Reshaping a minibinder against a peptidase M15A domain

The target was the C-terminal domain-containing protein of the peptidase M15A family, and the binder was a 64-residue miniprotein.

Target sequence: MPHKISQHFHRIEFACNCGCGFDTVDVDTLAILEAARTHFGRPVVVNSGCRCPEYTAKVGGAPNSQHTLGRAADIRVQGVEPDEVYDWLAANFPATSLGRYQTFTHVDTRTHGPARW

Starting design: SIKRLEREVFRRLRKKFGNKVVSLRLSYFTKNEISVELEPSTYKENIPEEIVDEAFDLIDLLRQ

The starting design held the target with a strand and a helix. Its second strand paired with the target's C-terminal end, V36 and L38 making backbone hydrogen bonds to target P114 and R116. Its second helix lay alongside, with V52 on target W117, D53 in a salt bridge with target R110, and F56 against the target loop from R110 to A115. All structures and binding effects here were computed, and only experiments could confirm them.

Design 1. V36P replaced a valine in the binder's second strand that touched target A115 and paired with the backbone of P114 and R116. It ranked worse than the starting design. Proline kept the A115 contact and the bond to R116 but lost the bond to P114. Having no backbone NH to donate, it probably left the strand pairing incomplete.

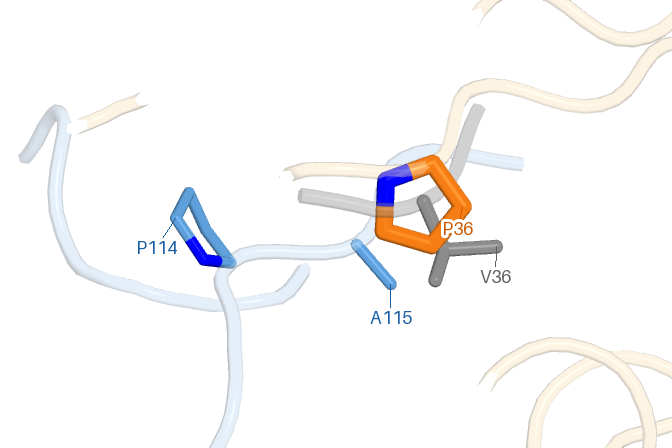
V36P beside target P114 and A115, with the old side chain in gray, the new one in orange and target residues in blue. Here and below, any dashes link polar atoms that lie close in one sampled model; some don't hold up in repeat predictions, and the text doesn't count them.

Design 2. V52W put tryptophan in the second helix, where valine had rested on target W117. The replacement was computed to be highly unfavorable, and no reliable bound arrangement emerged. A likely explanation is that the large ring could not fit a space suited to valine.

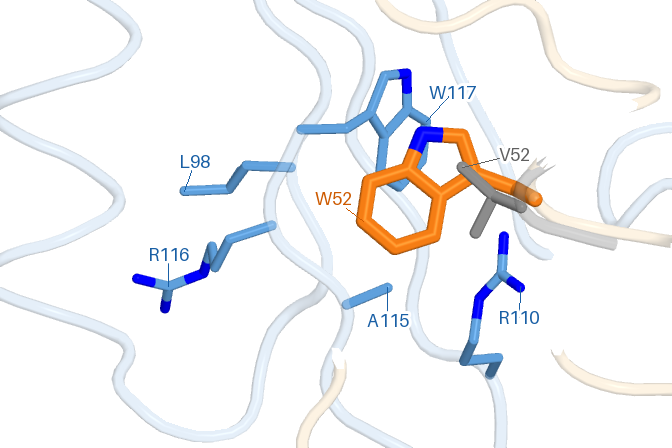
V52W laid onto the earlier design's pose, among target L98, R110, A115, R116 and W117.

Design 3. V36F, K44H, V52S and D53N came together. They altered the pairing valine, a loop lysine whose backbone bonded to target Q102, the valine on target W117 and the aspartate paired with target R110. The design underperformed badly in silico and could not be placed with confidence. Losing both a nonpolar contact and a charge may have hurt, though no single replacement could be blamed.

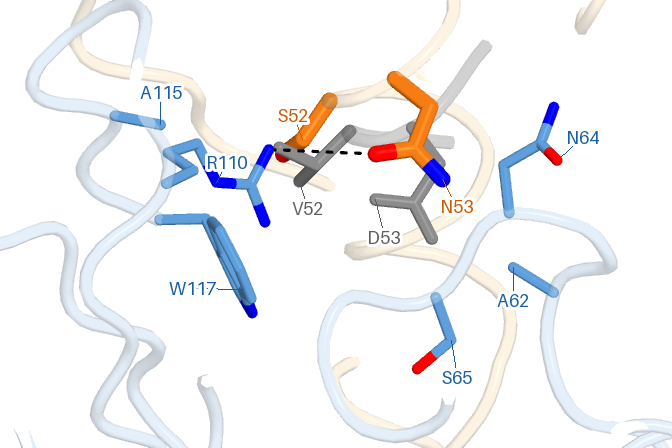
D53N and V52S with target A62, N64, R110 and W117.

Design 4. E37Q changed a strand residue that only grazed target R116, while F56L changed the helix ring lying against target R110, H112, G113 and A115. The pair ranked worse. Q37 gained packing and a hydrogen bond with R116, but L56 reached only R110 and H112, and binder D57 lost its bond to target N64. Thinner coverage of the loop may have outweighed the gain on the strand.

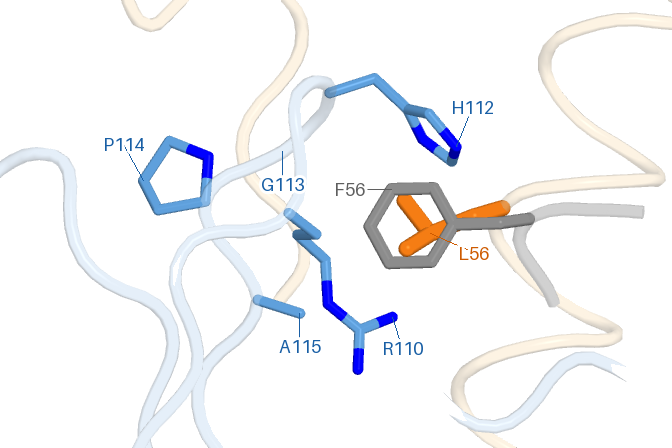
F56L beside the target loop from R110 to A115.

Design 5. F56Q alone exchanged that same ring for a polar amide. It ranked about level with the starting design. Glutamine stayed against target H112 and formed hydrogen bonds with R110 and the backbone of G113, while binder E49 picked up a salt bridge to R110. These polar contacts apparently made up for the lost packing, so an aromatic ring was not essential here.

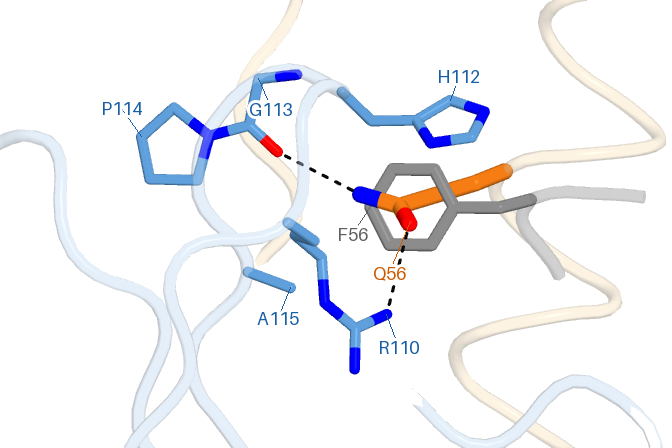
F56Q with target R110, H112, G113 and A115.

Design 6. D53L removed the helix aspartate that paired with target R110 and touched A62 and N64. This design underperformed in silico. Leucine kept only the N64 contact. Binder E49 formed its own salt bridge to R110, but that seemingly did not compensate for placing a nonpolar side chain in such polar surroundings.

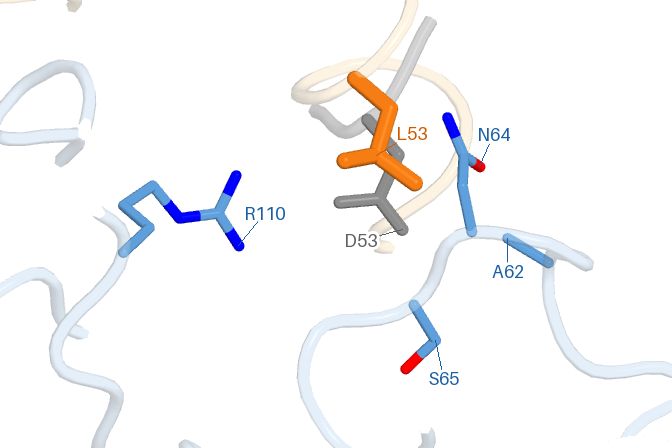
D53L near target A62, N64, S65 and R110.

Design 7. F29Y added a hydroxyl to the first-strand ring that sat on target P94, A95 and P114. The ranking was essentially unchanged. Tyrosine retained A95 and P114, lost P94 and made no new hydrogen bond, suggesting that either ring could serve on this proline-rich patch.

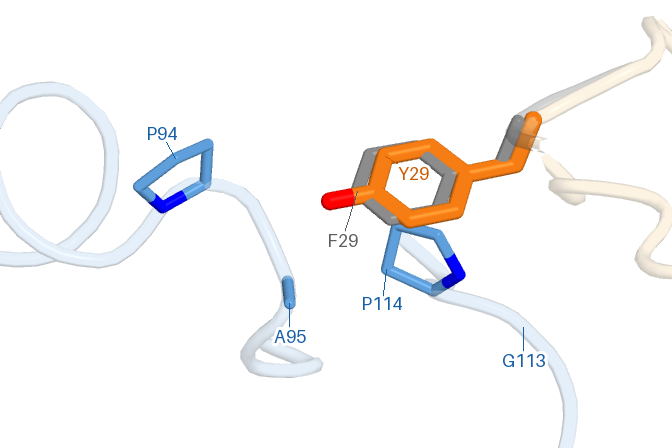
F29Y against target P94, A95 and P114.

Design 8. E33R reversed the charge of a second-strand residue that had only brushed target T111 and G113. It outperformed the starting design in silico and became the running best. Arginine made a hydrogen bond to the backbone of G113. Its long side chain can donate to a backbone carbonyl, as glutamate normally cannot, which plausibly explains the gain.

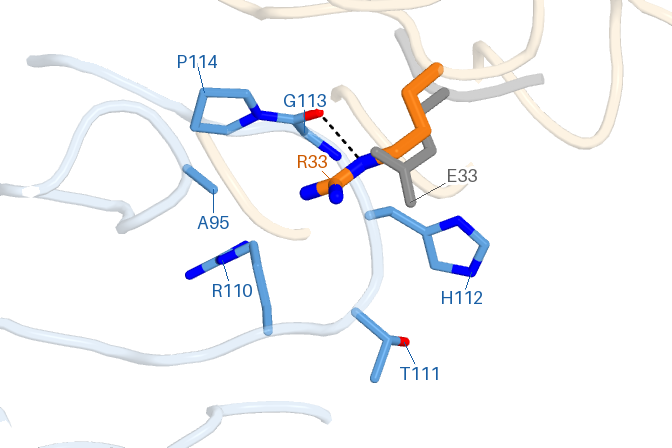
E33R beside target T111, H112, G113 and P114.

Design 9. With R33 in place, S35A trimmed a strand serine touching target P114, and N46H replaced an asparagine that met target Y101 at the start of the second helix. The combination was computed to be roughly neutral and was not kept. Alanine still touched P114, while histidine contacted target Y101 and Q102 and bonded to the backbone of R100. Binder E50 lost target A62, perhaps offsetting those additions.

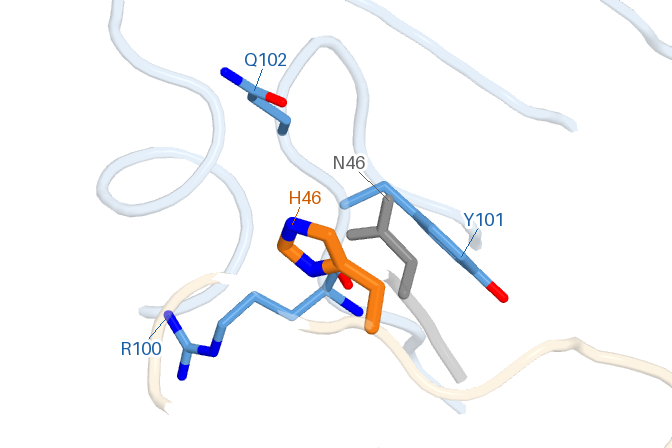
N46H with target R100, Y101 and Q102.

Design 10. D57E lengthened by one carbon a helix side chain that hydrogen-bonded to target N64. The design ranked about the same as the running best, which stayed in place. Glutamate made the same bond, so this position appeared to tolerate either length of acid.

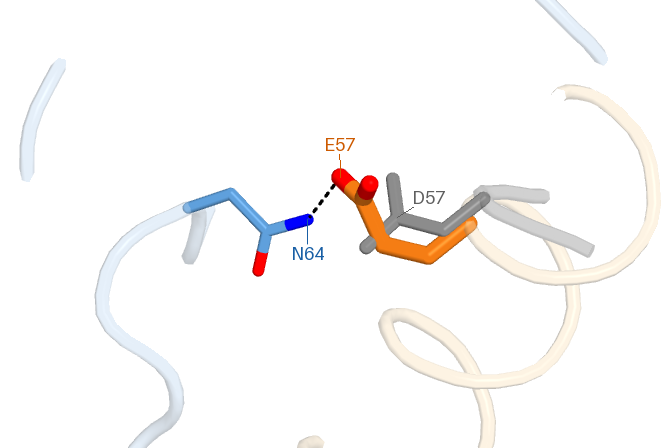
D57E next to target N64.

Design 11. V36F and E37Y placed two aromatic rings on the pairing strand, replacing the valine on target A115 and the glutamate at the fringe of target R116. Together they were computed to be unfavorable. F36 preserved both backbone bonds and the A115 contact, and Y37 lay against R116. The contacts offered no clear explanation for the decline.

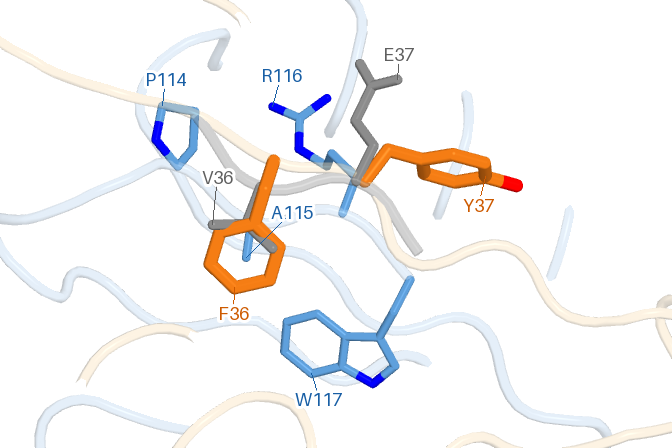
V36F and E37Y along target P114, A115, R116 and W117.

Design 12. S35A and N46H returned, joined by E37T and E50M. The four original residues had touched target P114, Y101, R116 (faintly) and A62, respectively. This design ranked better, and all four replacements entered the running best.

The interface had rearranged. H46 now lay along target V59, G60 and G61 and bonded to the backbone of V59, while A35, T37 and M50 kept their predecessors' partners. Binder E45 gained a salt bridge to target R51, and binder Y43 reached target R100 and W117, while binder I47 let go of Y101 and W117. Since S35A and N46H had been neutral as a pair, E37T or E50M probably mattered, possibly by helping the histidine settle against the glycine-rich loop.

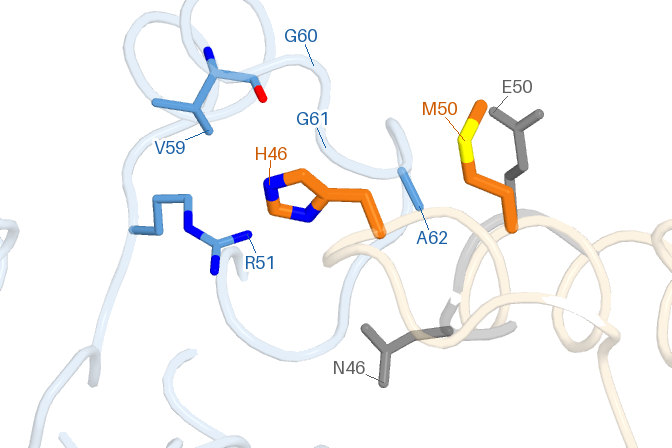
N46H and E50M near target R51 and V59 to A62, with the old binder laid onto the new pose.

Design 13. I34F, L38N, E45N and E49M were tried next. I34 had little contact with target G113 and P114, whereas L38 paired with target R116 and touched W117. E45 met target R51 and F104, and E49 bonded to target S65 while touching A62 and W117. The design ranked far worse, with no dependable bound structure. Several anchors changed at once, and their individual importance could not be separated.

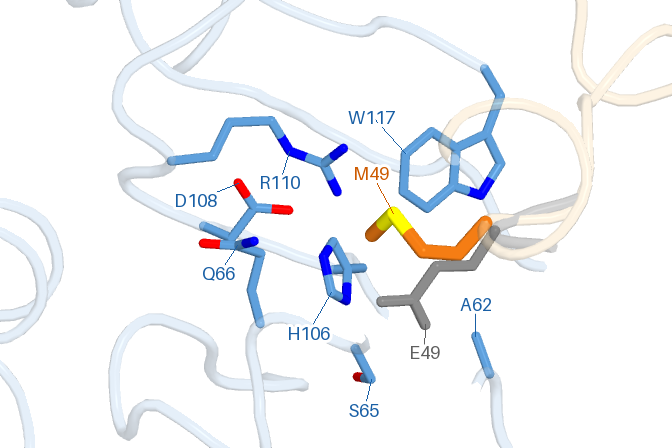
E49M laid onto the earlier design's pose, near target A62, S65, Q66, R110 and W117.

Design 14. V36K introduced a positive charge at the strand position paired with target P114 and R116. It underperformed severely in silico, yielding no credible complex. Unlike proline, lysine can supply a backbone NH, so the trouble probably lay in fitting a long, charged side chain into a largely nonpolar spot.

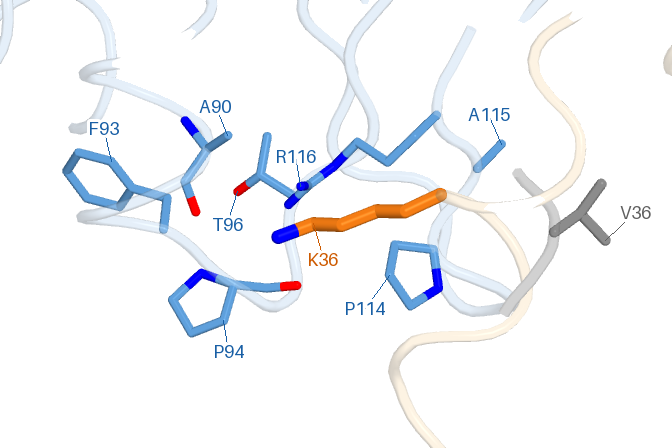
V36K laid onto the earlier design's pose, among target F93, P94, P114, A115 and R116.

Design 15. P40A replaced a proline at the end of the second strand that had no lasting target contact, and K44D replaced a loop lysine that by now only skimmed target Y101. The pair was computed to be favorable and was carried into the running best. Neither new residue held a steady contact. Nearby, binder E45 gained packing on target Y101 and binder M50 on target G61, while Y43 lost its contacts. The benefit was probably indirect, perhaps through the shape or charge of the connecting loop.

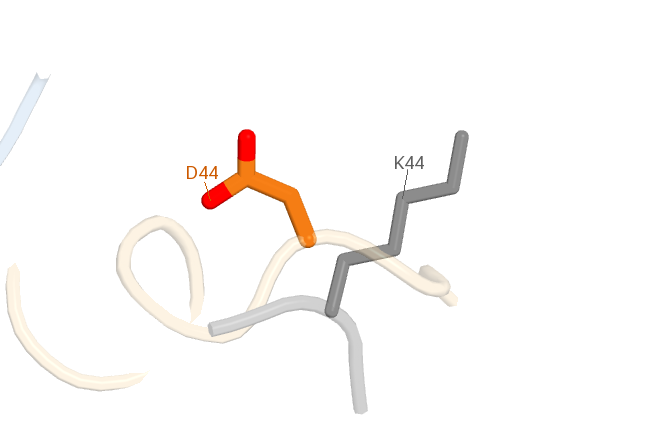
K44D, with no target residue close enough to be drawn.

Design 16. F29L, P48S, E49Y and D53E changed the ring on the target's proline patch, a helix proline on target W117, the glutamate bonded to target S65 and Q66, and the partner of target R110. This set ranked much worse than the running best. L29 lost P94, and S48 traded W117 for a bond to target Y101. Y49 lost the S65 bond but gained one to R110, and E53 kept the salt bridge. The new polar contacts may not have repaid the lost nonpolar packing.

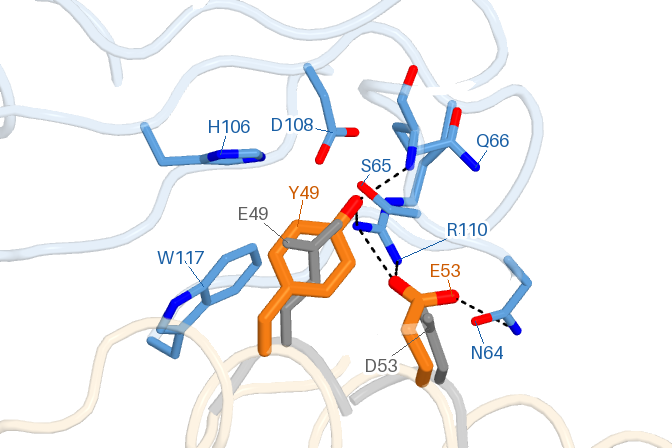
E49Y and D53E with target N64, S65, Q66, H106, R110 and W117.

Design 17. F29Y, E45L, V52T and D53S involved the same ring, the loop glutamate on target Y101 and F104, the valine on target A115 and W117, and the aspartate paired with target R110. They were computed to be strongly unfavorable. Y29 kept all three partners, but L45 lost F104, T52 lost A115, and S53 exchanged the salt bridge for a bond to target N64. F29Y had been neutral earlier, making the other three likelier causes.

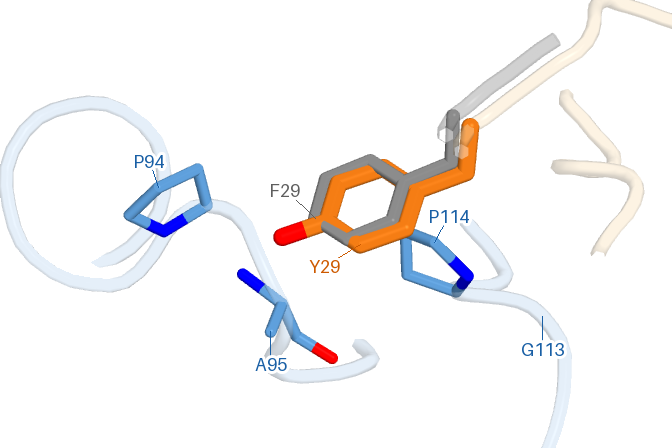
F29Y over target P94, A95, G113 and P114.

Design 18. E45D shortened the loop glutamate that contacted target Y101 and F104 and sat near the like charge of target D74. M50W enlarged the helix methionine on target G61 and A62. The design underperformed by a wide margin in silico. W50 added contacts with target G60 and P63, but D45 lost both its packing and its backbone bond with Y101. Binder E49 also left W117 and binder V52 left A115, suggesting that the helix had been nudged out of its seat.

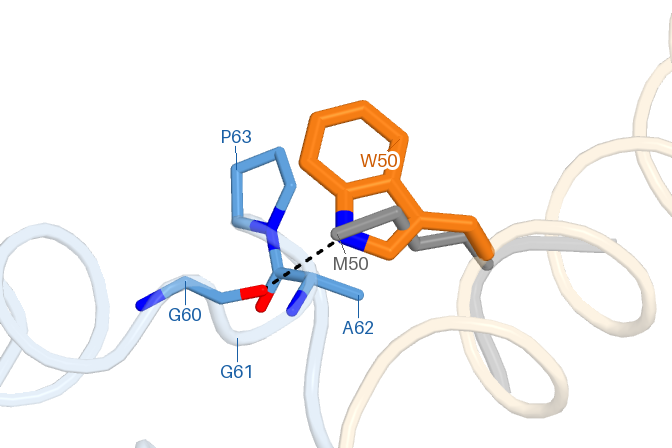
M50W against target G60, G61, A62 and P63.

Design 15 was the best overall, ranking far better than the starting design with a confidently predicted interface. It carried E33R, S35A, E37T, P40A, K44D, N46H and E50M.

Final design: SIKRLEREVFRRLRKKFGNKVVSLRLSYFTKNRIAVTLEASTYDEHIPEMIVDEAFDLIDLLRQ

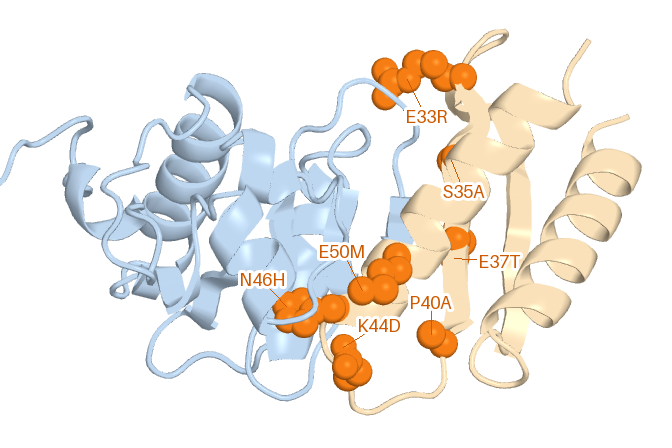
The final complex, with the target in pale blue, the binder in pale orange and side chains that differ from the start as orange spheres.

For this target, the predictions favored an intact strand pairing from binder positions 36 and 38 to target P114 and R116. Valine suited position 36, where proline and lysine both ranked worse. Beside that strand, they favored an arginine at 33 to reach the backbone of target G113, and accepted either phenylalanine or tyrosine at 29 on the proline patch.

On the helix, the predictions favored a compact nonpolar residue at 52 against target W117 and an aspartate at 53 facing target R110. Position 56 could cover the neighboring target loop with a ring or hydrogen-bond to it with glutamine. The best design also placed H46 and M50 along target V59 to A62, E49 at target S65 and Q66, and E45 on target Y101 and F104, although these were tested only in combinations. The replacements to avoid, by these predictions, were those that broke the strand pairing, put charge at 36, crowded 52 or removed the acid at 53. Extra contacts from large rings did not by themselves improve a design.